The target was a DUF4406 domain-containing protein from Flavobacterium, and the sequence used may represent just one domain of it.

Target sequence: MNKTIYIAGKVTGLPAEPTALKFKEAQDELEAKGFDVINPIELINNPKEDWDVAMNKCLEALEYCDAIFMLPCYTDSKGAMIEHRTATKLGIQIYYELETII

The site was largely helical, taking in target residues Glu42, Leu43, Lys57, Glu60, Ala61, Glu63 and Tyr64. It also included Asp36 and Ile38 on a strand and Met1 and Asp66 in loops, so it mixed acidic groups with nonpolar surface. The binder was a nanobody, numbered here sequentially along its chain rather than by an antibody scheme.

Starting nanobody: EVQLVESGGGLVQAGGSLRLFCAASGFTFSKSAMAWLRQAPGKRREWVAYILPGVTTGYADSVRDRFTISRDNAKNTVSLQMNSLKPEDTAIYFCAAKDGDSGDRRLGEIQLDHWGQGTQVTVSS

Folding the sequences together gives this model.
């Protein structure tokens, strides 16, 4: 059974390329474990897109995921905290460490 | 009866374009997530793109920026515009749906509720 895992973490205020690499590295590890992944950086491929529109797309995608993985910096991100609260409300499994995802 | 019928496949030269269509009937299309998957000879089926009932779309890394998924809820169709085609895009392409009336929203391949029969895309070098 292939679970789909959403990756959440801080993007706003960070350099774009190193941040995209952090999300990509997590995605690669999850895919190597046999999971499908939704990566919000790849989901929102227009950096000029309105923040509210981008957030609504991410929340819609999250509703279709089995779990969410929180990158360590998530507490500093308004968007990631909204995603965390949404996952809690919907009963979506929340992970904080890649090694705990099986 | 639920039906998903793919069309638009064929033979095309590398660098060319094709547009695939999937006509849907027998379920509530406007509430359903739609996907394209593909299976190359000797390989496992892999997802290509999805489009959720809202405006959200996603793509596999191998096709990002070359393929565009879209839907027309008035016509109950989903399409896949495929540009800059490569020989490695050669596969049978399947239209699939996650029925919006099911109690389960998961998009994993096993969880998709409805499948088409597939359309062949062959990209020659």

Nothing was tested at the bench: all structures and effects on binding were computed predictions.

In the starting model, target Tyr64 was surrounded by the nanobody's binding loops: Ala33 from CDR1, Leu52 and Pro53 from CDR2, and Arg105 and Leu107 from CDR3. Binder Gly54 and Thr56 hydrogen-bonded to target Glu60, while binder Arg64, Arg105 and Arg106 formed salt bridges with target Glu42, Glu63 and Asp66, respectively. Each mutant was built from the best nanobody so far, the current lead, and compared with it. All mutations were in the binder.

The first mutant combined Gly54 to Arg with Arg106 to Asn and was predicted to bind worse. The backbone of Gly54 had bonded to target Glu60, and Arg106 had lain against target Asp66, pairing with its charge. The mutant could not be placed reliably, so either losing that charge or crowding the glycine position might have been responsible. The starting design remained the current lead.

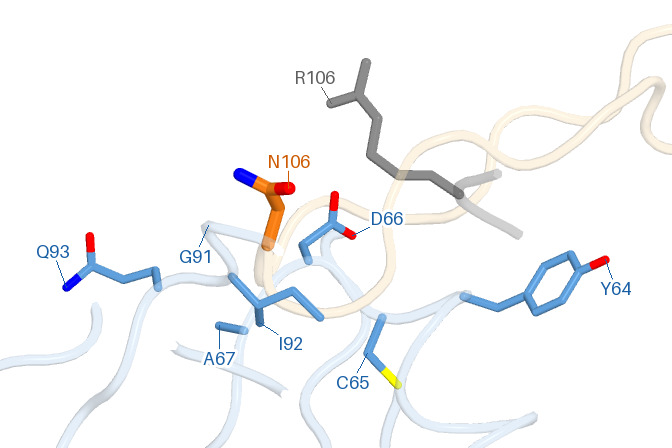
Arg106 to Asn, overlaid on the earlier design's pose near target Tyr64, Asp66 and Ile92, with the old side chain gray, the new one orange and target residues blue. The close-ups each come from a single predicted structure, whose polar contacts are dashed; only those that persist from model to model count as bonds in the text.

Val55 to Gly, together with Ile110 to Ser, gave a large predicted gain. Position 55 only grazed target Glu60 before and after, and Ser110 gave up the isoleucine's faint contact with target Met1. These contacts did not explain the gain. Glycine may have let CDR2 turn more easily, or serine may have suited an exposed position, but neither was tested alone. Both were carried into the new current lead.

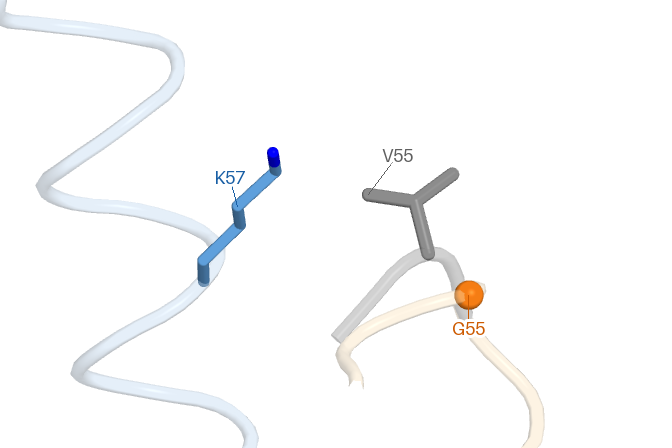
Val55 to Gly, shown with target Lys57.

Gln111 to Tyr, in CDR3, was predicted to be neutral. The glutamine had no lasting contact with the target, and the tyrosine merely brushed target Met1 and Asn2. The ring apparently buried too little surface to matter, and it was not kept.

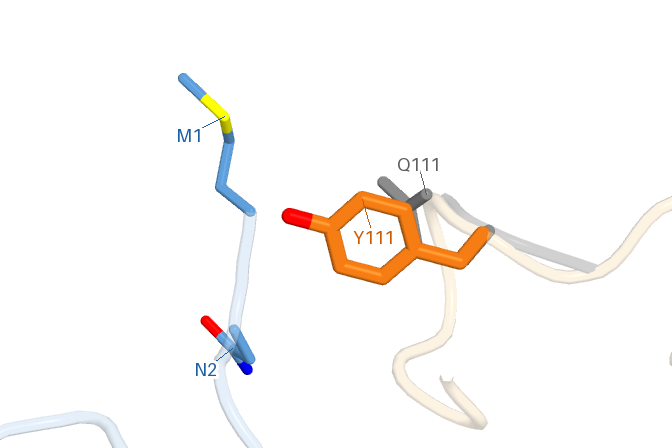
Gln111 to Tyr, beside target Met1 and Asn2.

With Thr57 to Tyr and Ser110 to His, the modelled interaction stayed about as strong. Either residue at 57 only skimmed target Leu43, and neither residue at 110 engaged the target consistently. A backbone hydrogen bond appeared between binder Leu107 and target Tyr64 without a net advantage, so the current lead stood.

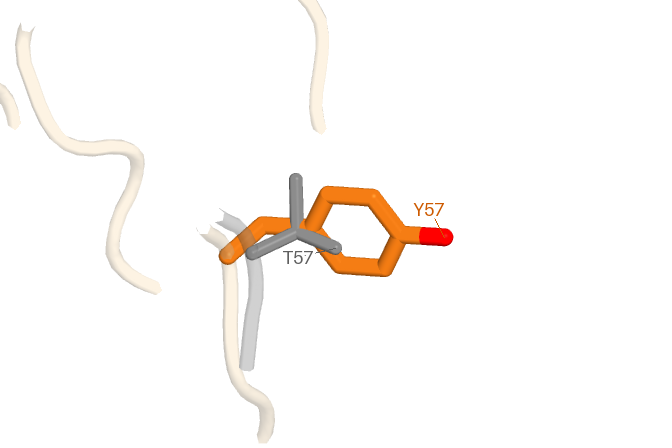
Thr57 to Tyr, with no target residue near enough to be drawn.

Thr56 to Phe was predicted to be strongly deleterious. This CDR2 threonine had rested against target Leu43 and Lys57 and bonded to target Glu60 through both its backbone and its side chain. Phenylalanine lacks the hydroxyl and needs much more room, either of which could explain why no dependable binding arrangement emerged. The threonine was retained.

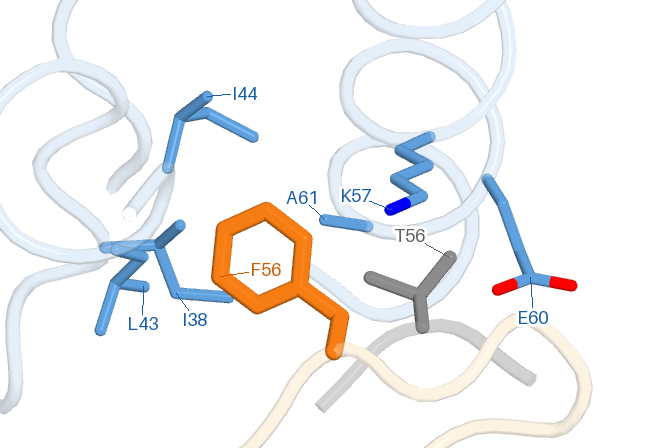
Thr56 to Phe, among target residues including Leu43, Lys57 and Glu60.

Pairing Pro53 to Leu with Gly55 to Asn led to a predicted loss. Pro53 had leaned on target Tyr64, whereas Leu53 made a backbone hydrogen bond to target Glu60, and binder Thr56 lost its own backbone bond to that glutamate. Asn55, like the glycine, hardly reached Glu60. New contacts from binder Trp47, Tyr50 and Leu107 to target Asp36, Ile38 and Tyr64, respectively, did not compensate. The earlier CDR2 arrangement seemed to be worth more than these additions, and the mutant was set aside.

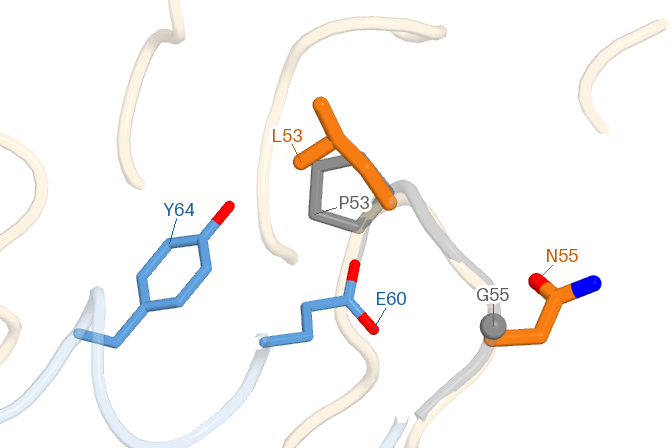
Pro53 to Leu and Gly55 to Asn, with target Glu60 and Tyr64.

Gly54 to Pro plus Gly108 to Gln was predicted to destabilize the complex severely and was dropped. Gly108 had only a glancing contact with target Asn2, but Gly54 had made its backbone bond to target Glu60, and proline has no amide hydrogen to donate. Both mutants that replaced Gly54 lacked a trustworthy bound structure. This suggested a need for glycine there, although each carried a second mutation.

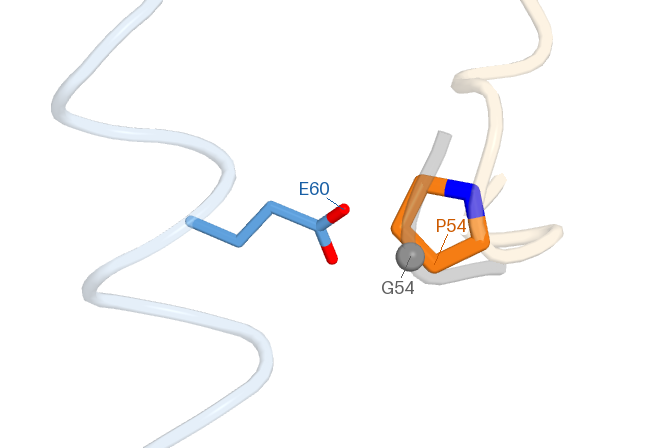
Gly54 to Pro, next to target Glu60.

The mutant carrying Arg105 to Phe and Gly108 to Thr was predicted to bind far worse and was not kept. Arg105 had paired with target Glu63 while lying against target Tyr64. Phenylalanine could in principle preserve the nonpolar contact, but not the salt bridge. Threonine at 108, near target Asn2, might also have restricted CDR3. The new contacts were too uncertain to settle the cause.

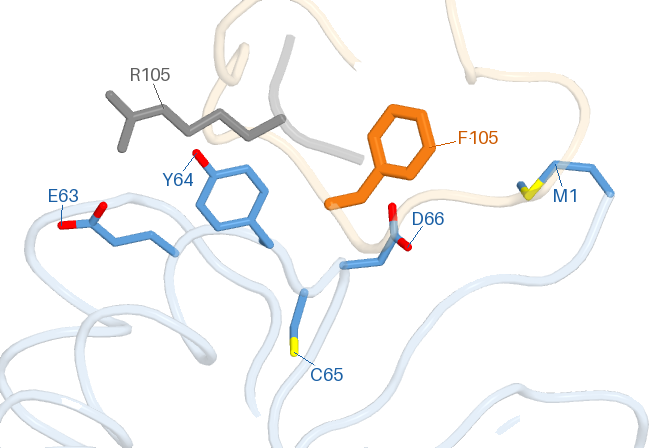
Arg105 to Phe, superimposed on the earlier design's pose near target Glu63, Tyr64 and Asp66.

When Pro53 to Asn accompanied Arg105 to Met, the modelled interaction became much weaker. Both original residues had flanked target Tyr64, and methionine, though long and flexible like arginine, offered no charge to target Glu63. The mutant found no convincing placement, and the loss could not be assigned to either mutation. The current lead was unchanged.

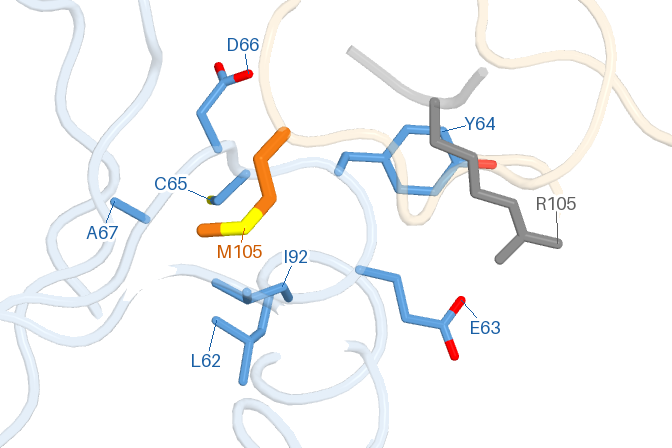
Arg105 to Met, laid over the earlier design's pose beside target Glu63, Tyr64 and Asp66.

Thr56 to Met with Gln111 to Tyr produced a large predicted loss and was discarded. Its interface could not be defined, but the tyrosine at peripheral position 111 had been neutral alone, which pointed to position 56. Methionine probably fitted poorly by target Leu43 and Lys57, and it could not replace the hydroxyl's bond to target Glu60.

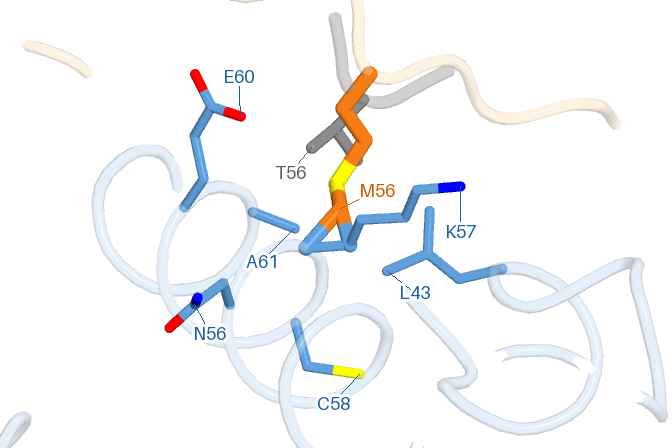
Thr56 to Met, with target Leu43, Lys57, Glu60 and Ala61.

Thr57 to Pro and Leu107 to Ile were together predicted to be highly deleterious. Thr57 had scarcely met target Leu43, while Leu107 had pressed against target Tyr64, and no reliable complex was obtained for the mutant. Proline may have distorted the backbone beside binder Thr56, or isoleucine's different branching may have spoiled the fit at the tyrosine. Neither was carried forward.

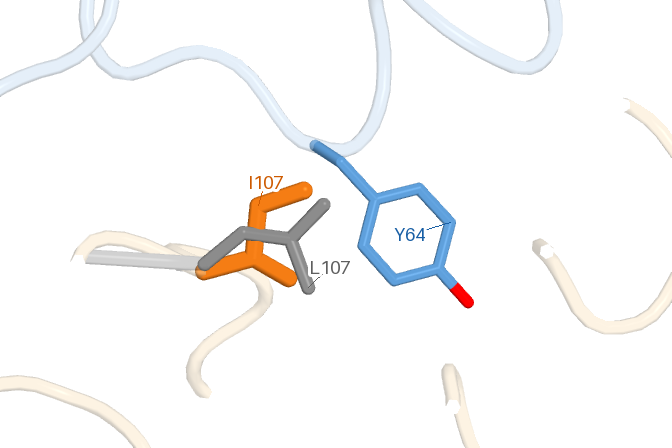
Leu107 to Ile, beside target Tyr64.

Ala33 to Val, in CDR1, weakened the modelled interaction. Both side chains sat against target Tyr64, so the contacts gave no direct explanation. One reading was that alanine already filled the available space and valine crowded the ring. Alanine stayed.

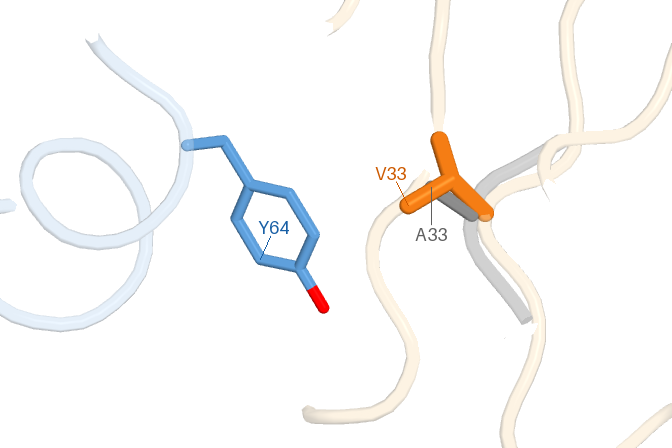
Ala33 to Val, next to target Tyr64.

Thr56 to Gln was predicted to destabilize the complex greatly and was rejected. The threonine's contacts with target Leu43, Lys57 and Glu60 gave way to an ill-defined interface. Glutamine can donate hydrogen bonds, so polarity alone seemed insufficient. Phenylalanine, methionine and glutamine are all larger than threonine, suggesting a tight space suited to a short side chain with a well-placed hydroxyl.

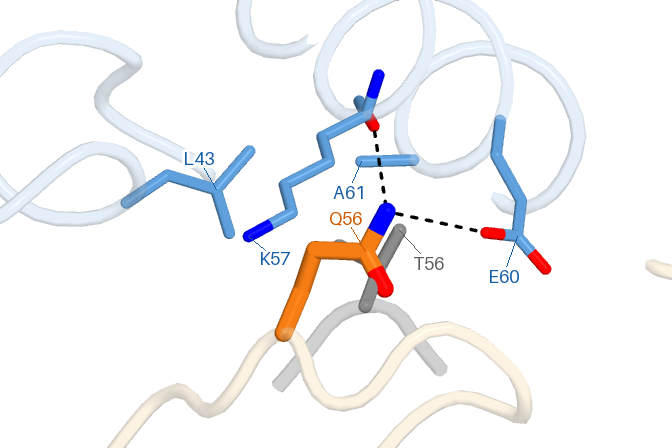
Thr56 to Gln, among target Leu43, Lys57, Glu60 and Ala61.

The mutant with Tyr50 to Phe and Gln111 to Ser was predicted to bind better. In CDR2, Tyr50 had made only marginal contact with target Ile38 and Leu43, whereas Phe50 settled against both. Removing the hydroxyl plausibly suited this nonpolar patch. Position 111 still had no persistent target contact, though an indirect contribution could not be excluded. This mutant became the current lead.

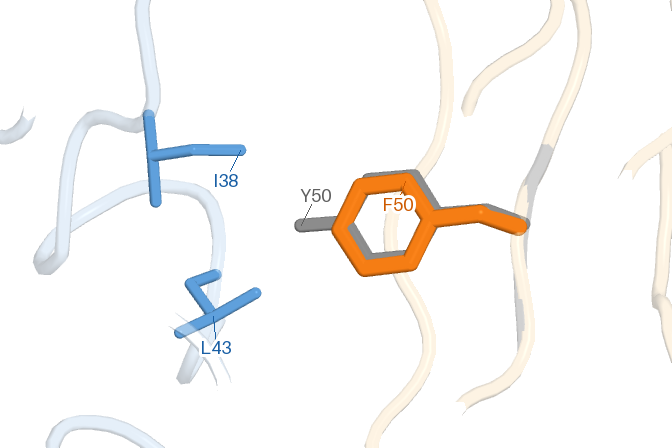
Tyr50 to Phe, with target Ile38 and Leu43.

Gly58 to Ile, also in CDR2, made the modelled interaction much stronger. The glycine had only just reached target Leu43, while the isoleucine nestled against target Ile38, probably filling unused space with hydrophobic surface. Binder Phe50 switched from target Ile38 to Met1, and framework Trp47 gained contact with target Asp36. Binder Asp61 also came near the similarly charged target Glu31, a possible cost that was evidently outweighed. Ile58 joined the current lead.

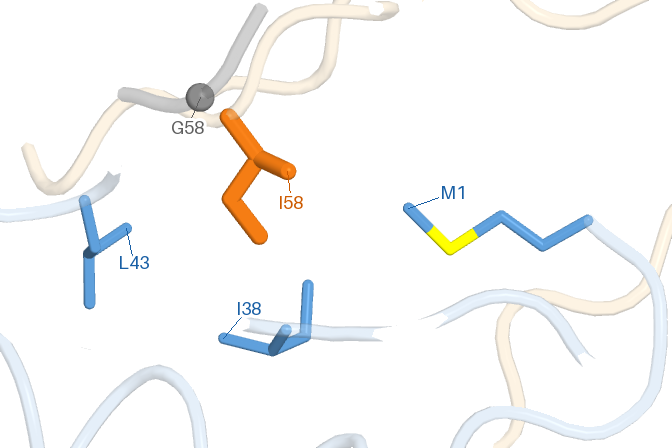
Gly58 to Ile, with target Met1, Ile38 and Leu43.

Leu52 to Ile combined with Glu109 to Asp brought a large predicted loss. Ile52 still lay against target Glu60, Ala61 and Tyr64, and Asp109 kept a backbone bond to target Met1 while adding contact with target Lys3. Binder Asp61 and Arg106 even gained hydrogen bonds to target Gln27 and the Leu90 backbone, respectively. However, binder Thr56 lost its backbone bond to target Glu60, as it had in the mutant containing Leu53. A shift in CDR2 was therefore a plausible but unproven cause, and neither mutation was kept.

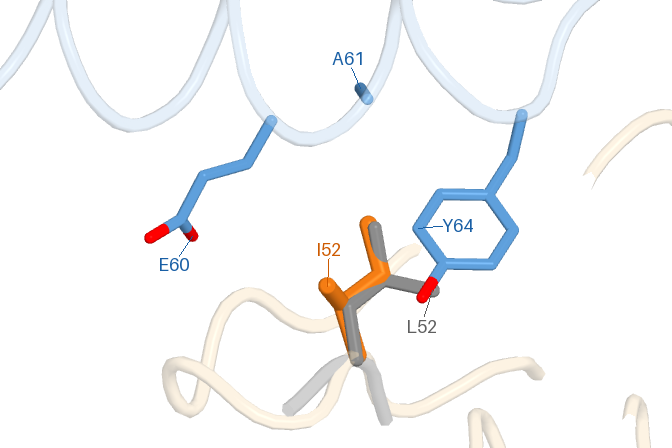
Leu52 to Ile, with target Glu60, Ala61 and Tyr64.

The best design overall carried Tyr50 to Phe, Val55 to Gly, Gly58 to Ile, Ile110 to Ser and Gln111 to Ser. It was predicted to bind far better than the starting nanobody, and its interface was modelled with confidence.

Final nanobody: EVQLVESGGGLVQAGGSLRLFCAASGFTFSKSAMAWLRQAPGKRREWVAFILPGGTTIYADSVRDRFTISRDNAKNTVSLQMNSLKPEDTAIYFCAAKDGDSGDRRLGESSLDHWGQGTQVTVSS

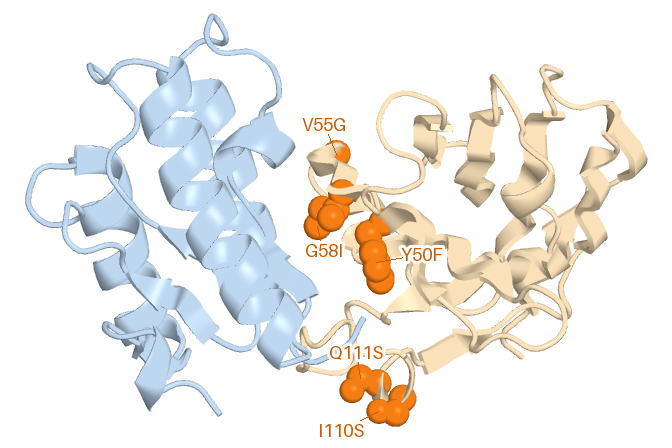
The whole final complex, with the target pale blue, the binder pale orange and side chains that differ from the start as orange spheres.

For this target, the predictions favored a binder that enclosed target Tyr64 with a small Ala33, nonpolar Leu52, Pro53 and Leu107, and the long side chain of Arg105. At target Glu60, they favored hydrogen bonds from Gly54 and a compact, hydroxyl-bearing Thr56. The surface around target Met1 and Ile38 was best served by hydrophobic residues, clearly Ile58 and probably Phe50. In the final model, binder Trp47 also bonded to target Asp36, binder Arg64 paired with target Glu42, and the backbones of binder Leu107 and Glu109 held target Met1. The initial CDR3 salt bridges were no longer evident, so their importance remained uncertain.

Small residues at binder positions 55, 110 and 111 accompanied predicted gains, although their separate effects were unknown. The predictions argued against larger side chains at 33 and 56 and, less directly, against replacing Pro53, Gly54 or Arg105. They also warned against trading the Thr56 backbone bond to target Glu60 for extra contacts elsewhere, even through mutations that looked conservative.